# Redesigning a minibinder for a Kineosporia 2'-5' RNA ligase family protein

The target is a 2'-5' RNA ligase family protein from unclassified Kineosporia.

Target sequence: MPSDQAPAPGPAAPRAAGRPSALAVEVPEAEPLVAGVRAVRDPGATEGMPAHVTVLYPFLDPGDVDAGLSRLRALMARVPAFDVAFTRVDHVPGVLWLHPEPDAPFRALTATLAAAYPQHPPYRGRYADPQPHLSIARRLRPEQVDSALAEVRAAVDPGLPLRCAVRAVTLFVRDDAGQWRRREVLPLRAPGTV

Starting binder: MSLRDLVLAFFASYARYDRRYRDLFREFYRRFRRIRFRDDDEIFAYLEELKDEAVREDPRLRNKFDAIFMYLRFWERGLDLDEYDDYFL

Predicted complex (target, then binder):
């Protein structure tokens, strides 16, 4: 009798779709300032995500990525590139981040994506007005905040304002080990074009 | 740690580390600390009043209060804070 190690009828849907993709603007200019702290204090960094501003997460499920790339490229190519400066460290409960100014172009980018992908609202629709941010530290308990802020400000404040050119969005997917990997870099519309 | 203690800790942290809003969050801390809440619903109701007051002065403060509300909702329910944390991916 062939021992079929055939899987049980249909693997559980959550496992097959449990690791959604992310769309983010990478900010390599921030790495010299934030990489050291992020390596210790940001779970996303230990999972392979570089310094970034998320523009849509959770995004496409893994099975939909390949079929979706052509549309996504075309959509991103219509969005104007822009410039930004990260101007200060900010925080909320458990989290420290760099704040971009102006933040309106990031909000417009997310709004364009959310309108095109209504099945993937930013953060599953749980936040009415998501704020663009570059996370430095997450999951801080209240007693950790003083030391984390001191460390982050010492590392970061001398390099602010940090000027960055935003020219592309990167699609990140998780590999089998759970690490974030770049699937595709998606250029925005170059400055001076329509 | 109670919801009341968490709110006080978050207001104290905002007051200590956010120079732009230091006096506002010192005042909110002081006012919040004096109230004897009967239950968690009164805490959320008063926090909503403080949020409305803050947002009238500066709409950018909405995000700071929304983060507190979300954190408290997950904590109150005993839910994993990973969903709260995902907002900051």
């Amino acid at each position: 009798m062939p021992s079929d190690q055939a899987p049980a009828p249909g693997p559980a849907a959550p496992r097959a779709a449990g690791r959604p993709s992310a769309l983010a603007v990478e900010v390599p200019e921030a790495e010299p300032l934030v990489a050291g702290v992020r390596a210790v204090r940001d779970p996303g960094a230990t999972e392979g995500m570089p310094a970034h501003v998320t523009v849509l997460y959770p995004f496409l499920d893994p099975g939909d990525v390949d079929a979706g790339l052509s549309r996504l490229r075309a959509l991103m190519a219509r969005v104007p590139a822009f410039d930004v400066a990260f101007t200060r460290v900010d925080h909320v409960p458990g989290v420290l981040w760099l704040h971009p100014e102006p933040d309106a172009p990031f909000r417009a980018l997310t709004a364009t994506l959310a309108a095109a992908y209504p099945q993937h609202p930013p953060y599953r629709g749980r936040y009415a007005d998501p704020q663009p941010h570059l996370s430095i530290a997450r999951r801080l308990r209240p007693e950790q905040v003083d030391s984390a802020l001191a460390e982050v400000r010492a590392a970061v404040d001398p390099g602010l304002p940090l000027r960055c050119a935003v020219r592309a969005v990167t699609l990140f997917v998780r590999d089998d080990a759970g690490q974030w990997r770049r699937r595709e870099v998606l250029p925005l519309r170059a400055p001076g074009t329509v | 740690m109670s919801l009341r203690d968490l709110v006080l800790a978050f207001f104290a942290s905002y007051a200590r580390y956010d120079r732009r809003y230091r006096d506002l969050f010192r005042e909110f801390y002081r006012r919040f600390r004096r109230i004897r809440f009967r239950d968690d619903d009164e805490i959320f109701a008063y926090l909503e009043e403080l949020k409305d007051e803050a947002v009238r002065e500066d709409p950018r403060l909405r995000n700071k209060f929304d983060a507190i509300f979300m954190y408290l909702r997950f904590w109150e329910r005993g839910l994993d804070l990973d969903e709260y944390d995902d907002y900051f991916l």

All structures and binding outcomes here are computed predictions, not measurements.

## Trial 1: Y14I/R20L

Y14I/R20L is predicted to impair binding severely. On the binder's first helix, Y14 lies against target H91 and V92, whereas isoleucine only grazes H91. In the following loop, leucine gives up R20's salt bridge to target D90. Either loss could be responsible, and the starting binder remains the working design.

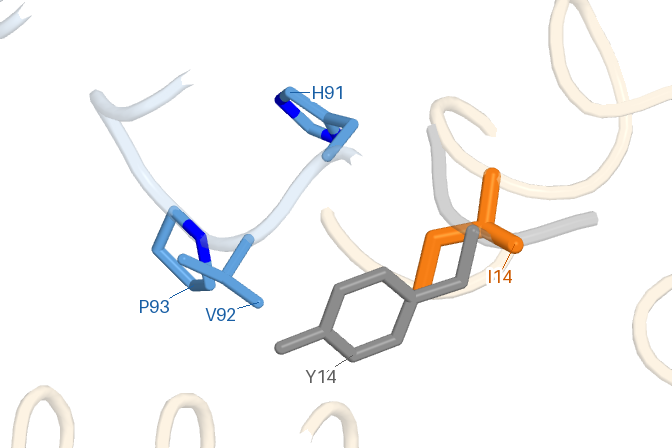
Y14I beside target H91, V92 and P93, with the old side chain gray, the new one orange and target residues blue. Only one of the repeated predictions is pictured each time, with dashes for its possible hydrogen bonds; the text counts only contacts that most of the models share.

## Trial 2: Y14F/R20Q

Y14F/R20Q is computed to be unfavorable and is dropped. Phenylalanine preserves the contacts with target H91 and V92, but glutamine loses the salt bridge to D90. That makes R20Q the likelier culprit, even though it removes a positive charge near target R88.

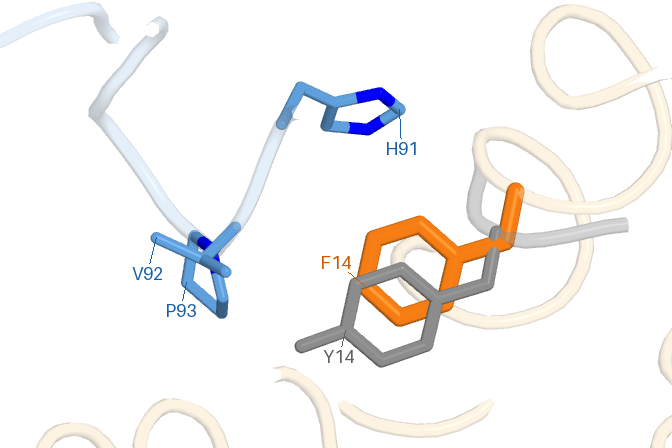
Y14F with target H91, V92 and P93.

## Trial 3: N63V

N63V is predicted to be harmless but no help, so asparagine stays. Valine, on the binder's fourth helix, still touches target Q131 but cannot hydrogen-bond to it. That bond appears dispensable.

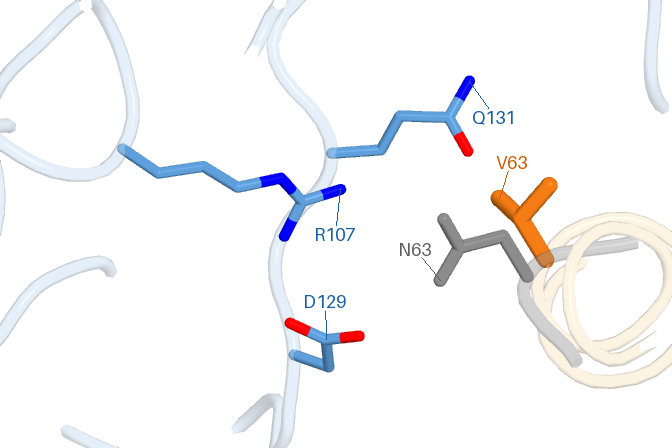
N63V with target R107, D129 and Q131.

## Trial 4: K64L/A67D

K64L/A67D is predicted to be very harmful and is discarded. Binder K64 forms a salt bridge with target D90 and a hydrogen bond to the H91 backbone; leucine trades both for contact with V92. Aspartate hydrogen-bonds to target Y127, but puts a charge where A67 met the nonpolar V92. Both changes are plausible causes.

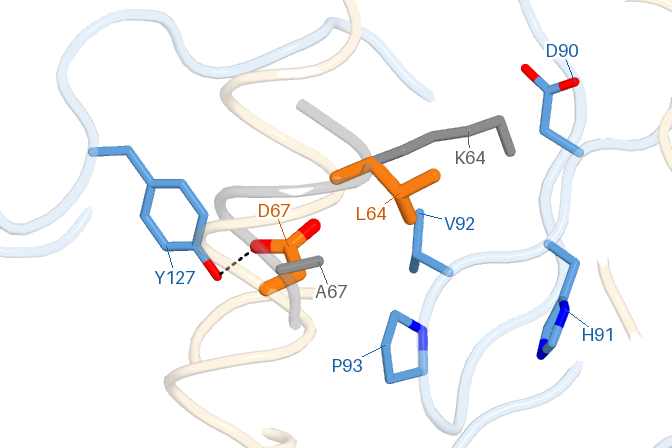
K64L and A67D with target D90, H91, V92, P93 and Y127.

## Trial 5: Y14D

On its own, Y14D is predicted to impair binding sharply, and tyrosine stays. Aspartate hydrogen-bonds to target H91 but no longer covers H91 and V92, while binder S13 loses its own bond to H91. A small charged group seems a poor substitute for a ring here.

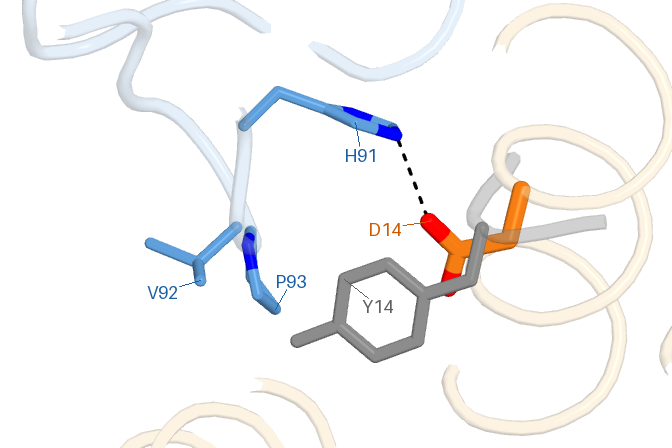
Y14D with target H91, V92 and P93.

## Trial 6: S13H

S13H is computed to be strongly unfavorable and is left out. Serine hydrogen-bonds to target H91, whereas histidine rests against V145 instead. The larger side chain probably cannot fit where that bond forms.

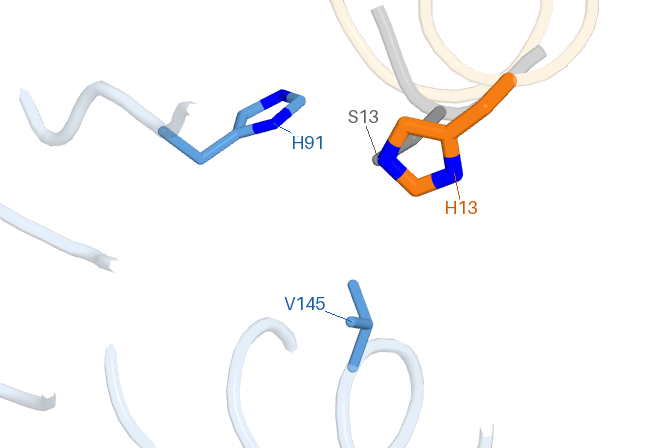
S13H with target H91 and V145.

## Trial 7: Y17H

Y17H is predicted to improve binding and enters the working design. Like tyrosine, histidine on the first helix touches target D146 and L149, hydrogen-bonds to D146, and bonds to R153 through its backbone. The unchanged contacts do not explain the gain.

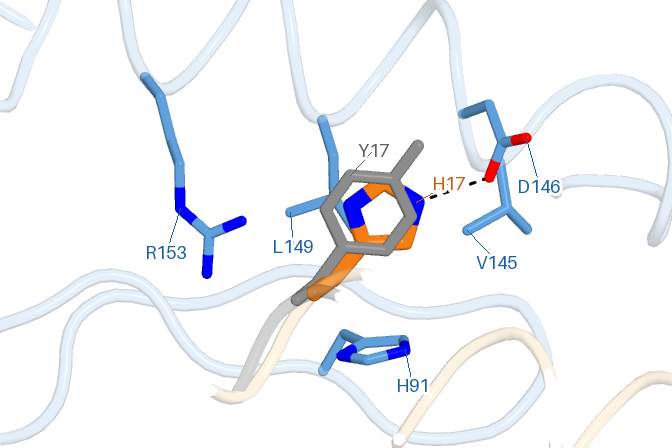
Y17H with target H91, V145, D146, L149 and R153.

## Trial 8: K51R

K51R leaves predicted binding essentially unchanged and is not kept. Neither side chain, on the binder's third helix, makes lasting contact with the target, and the charge is the same.

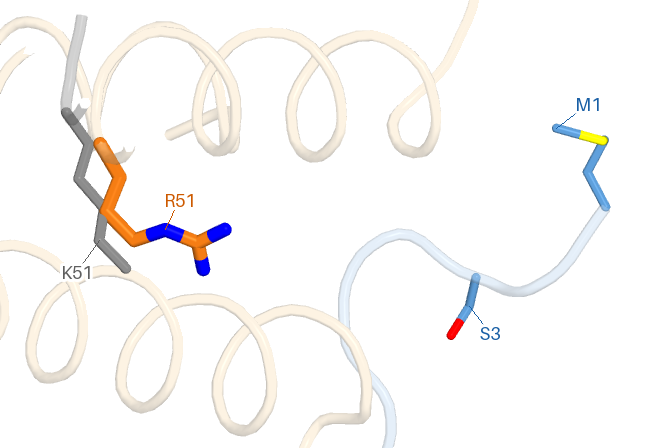
K51R with target M1 and S3.

## Trial 9: Y71N

Y71N is predicted to be highly harmful, so it is set aside. Asparagine on the fourth helix still reaches target P93, but binder Y84 loses its packing against that proline, and binder D82 its salt bridge to target R139. Aromatic rings pack well against proline, and this one may also support the neighboring helix.

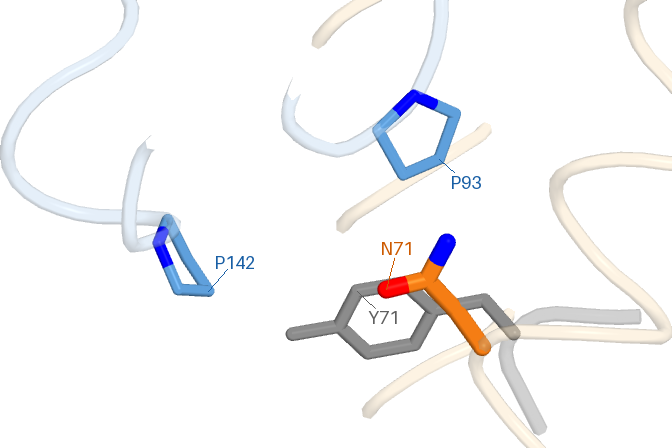
Y71N with target P93 and P142.

## Trial 10: F88Y

F88Y is computed to be favorable and is carried forward. The ring, on the binder's fifth helix, keeps its contacts with target V92, V95 and H133, and now also touches and hydrogen-bonds to Y127. The added hydroxyl probably supplies a polar link without sacrificing the packing.

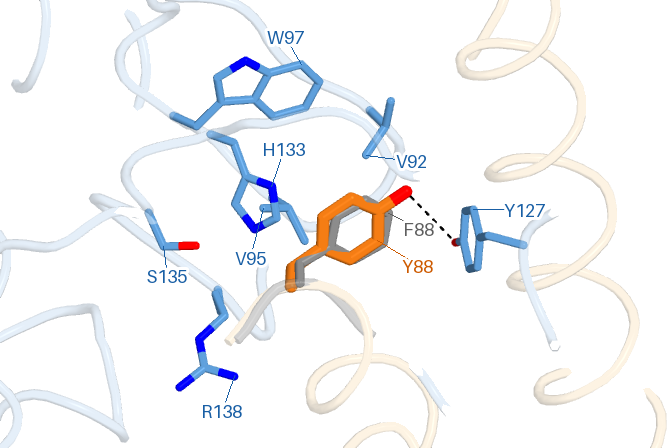
F88Y with target V92, V95, W97, Y127, H133, S135 and R138.

## Trial 11: Y14E/H17Y

Y14E/H17Y is predicted to impair binding greatly, and neither change is kept. Glutamate hydrogen-bonds to target H91 but brings a charge against V92 and P93. The restored tyrosine still bonds to target D146, without the backbone bond to R153. The binder shifts, losing its S13 bond to H91 and its K64 salt bridge to D90. The result echoes Y14D, though undoing Y17H may contribute.

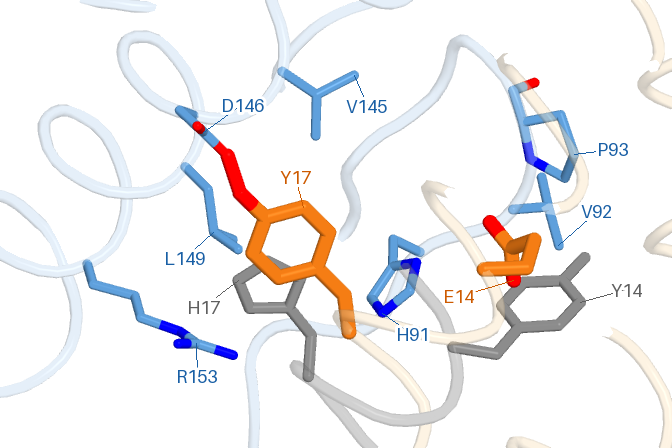
Y14E and H17Y with target H91, V92, P93, V145, D146, L149 and R153.

## Trial 12: F10L/S13A

F10L/S13A is predicted to be harmful and is dropped. Leucine on the first helix retains F10's contact with target P93, but alanine cannot make serine's hydrogen bond to H91. That loss fits the S13H result, although the missing ring could matter too.

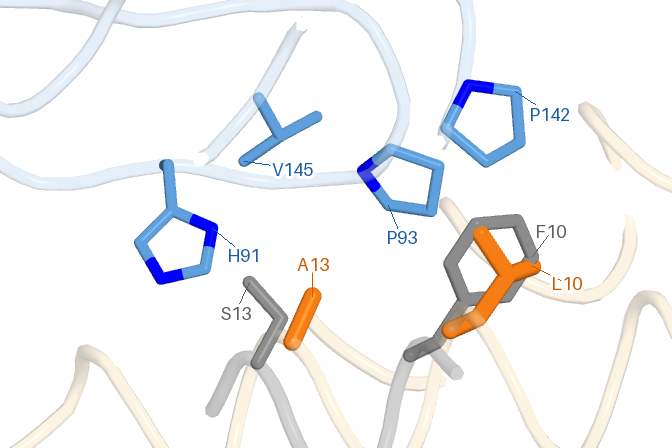
F10L and S13A with target H91, P93, P142 and V145.

## Trial 13: Y88H/L89F

Y88H/L89F is computed to be roughly neutral, so the working design stands. Histidine keeps the hydrogen bond to target Y127 but stops packing against V92 and H133. At the binder's C-terminus, phenylalanine adds packing with target A22 and T54 to leucine's with M49, Y57 and W180. Gains and losses may cancel.

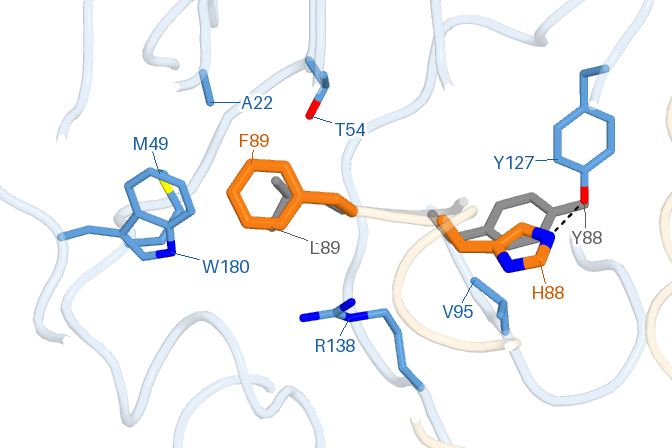
Y88H and L89F with target A22, M49, T54, V95, Y127, R138 and W180.

## Trial 14: Y87N

Y87N makes little predicted difference and is not adopted here. Asparagine on the fifth helix keeps a hydrogen bond to target R126 and contact with Y127, but no longer lies against Y123 or R126. Binder D86 gains a bond to target Y57, which may compensate.

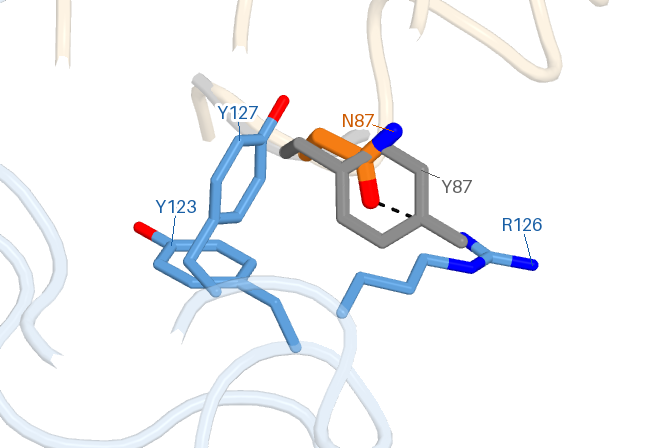
Y87N with target Y123, R126 and Y127.

## Trial 15: Y14F

Y14F alone is predicted to be harmless, though without a gain it is not kept. Phenylalanine covers target H91 and V92 as tyrosine does, so the ring seems to matter more than the hydroxyl. This further implicates R20Q in trial 2, although the working design has since changed.

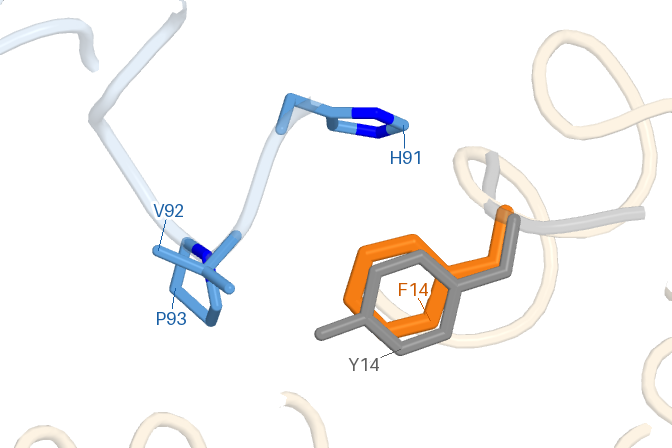
Y14F with target H91, V92 and P93.

## Trial 16: F10L/Y87R

F10L/Y87R is computed to be very unfavorable and is discarded. Leucine again touches target P93. Arginine loses tyrosine's hydrogen bond to target R126, whose positive charge may repel it. The bonds from binder S13 to target H91 and binder Y88 to target Y127 also disappear. F10L is never tested alone, so the blame cannot be divided.

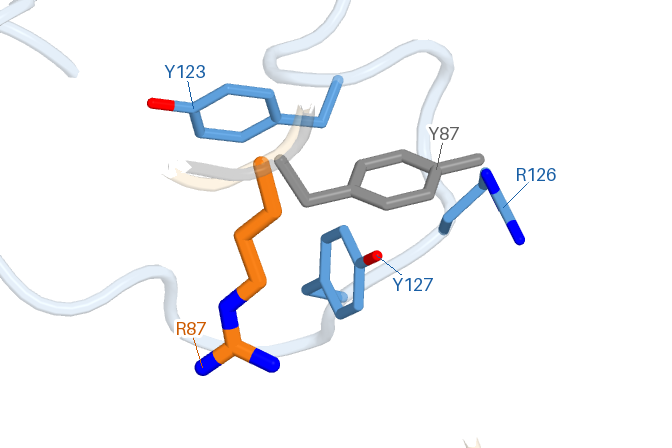
Y87R with target Y123, R126 and Y127.

## Trial 17: D85Y/Y87N

D85Y/Y87N is predicted to be helpful, and both changes join the working design. Tyrosine on the fifth helix gives up aspartate's salt bridge to target R139, but stays against R138 and R139 and extends to G94 and V95. Asparagine touches target Y123 and Y127, without a bond to R126. Since Y87N alone was neutral, the gain probably comes from D85Y's broader packing, or from the combination.

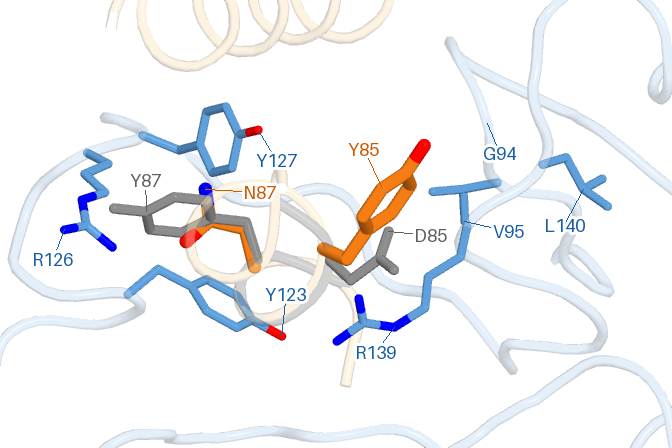
D85Y and Y87N with target G94, V95, Y123, R126, Y127, R139 and L140.

## Trial 18: N63F/Y88T

N63F/Y88T is predicted to leave binding about the same and is not kept. Phenylalanine exchanges hydrogen bonds to target R107 and the D129 backbone for packing against V92, W97, Y127 and P130. Threonine loses tyrosine's contacts with target V92 and Y127 but hydrogen-bonds to R138. The new ring may make up for the lost one, since they touch some of the same residues.

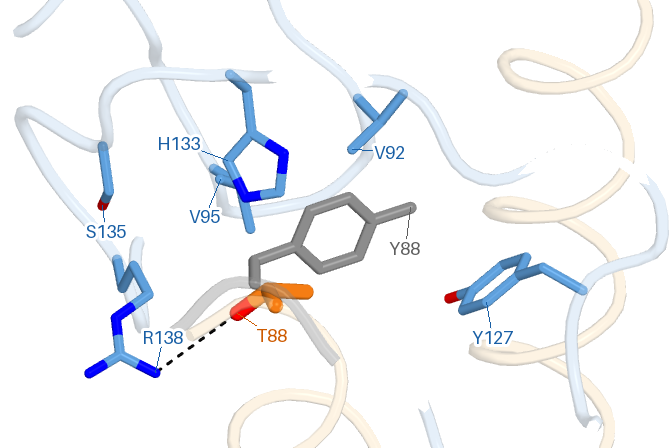
Y88T with target V92, V95, Y127, H133, S135 and R138.

## The final design

The best design carries Y17H/D85Y/Y87N/F88Y. It is predicted to bind far better than the starting binder, with a confidently modelled interface.

Final binder: MSLRDLVLAFFASYARHDRRYRDLFREFYRRFRRIRFRDDDEIFAYLEELKDEAVREDPRLRNKFDAIFMYLRFWERGLDLDEYYDNYL

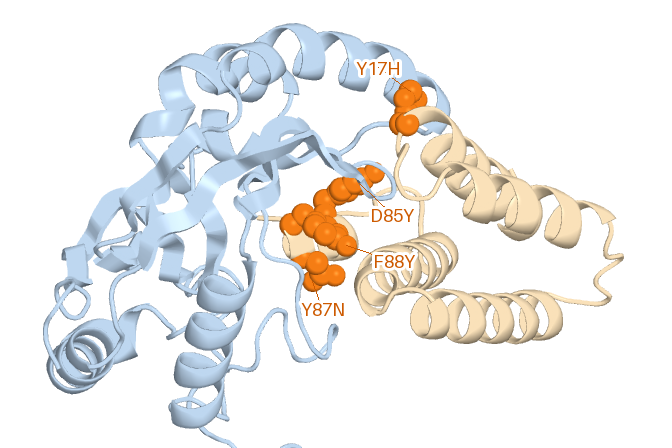
The final complex, with the target pale blue, the binder pale orange and side chains that differ from the start as orange spheres.

## What this target wants from a binder

The predictions favor aromatic side chains around the target's H91 to V95 stretch: tyrosine or phenylalanine at binder position 14, and tyrosine at 71, 85 and 88. At 88, tyrosine also hydrogen-bonds to target Y127; smaller residues were tolerated there only alongside a new phenylalanine elsewhere.

They also favor serine at binder position 13, bonded to target H91, and histidine at 17, facing D146. Binder R20 and K64, which pair with target D90, are worth preserving, as is F10 against P93, though none was changed alone. Binder positions 51, 63 and 87 accept some substitutions with little predicted effect.

The changes that the predictions disfavor are an acidic residue at binder position 14, histidine at 13 and asparagine at 71. Alanine at 13, isoleucine at 14, aspartate at 67 and arginine at 87 are also suspect, on the weaker evidence of paired changes.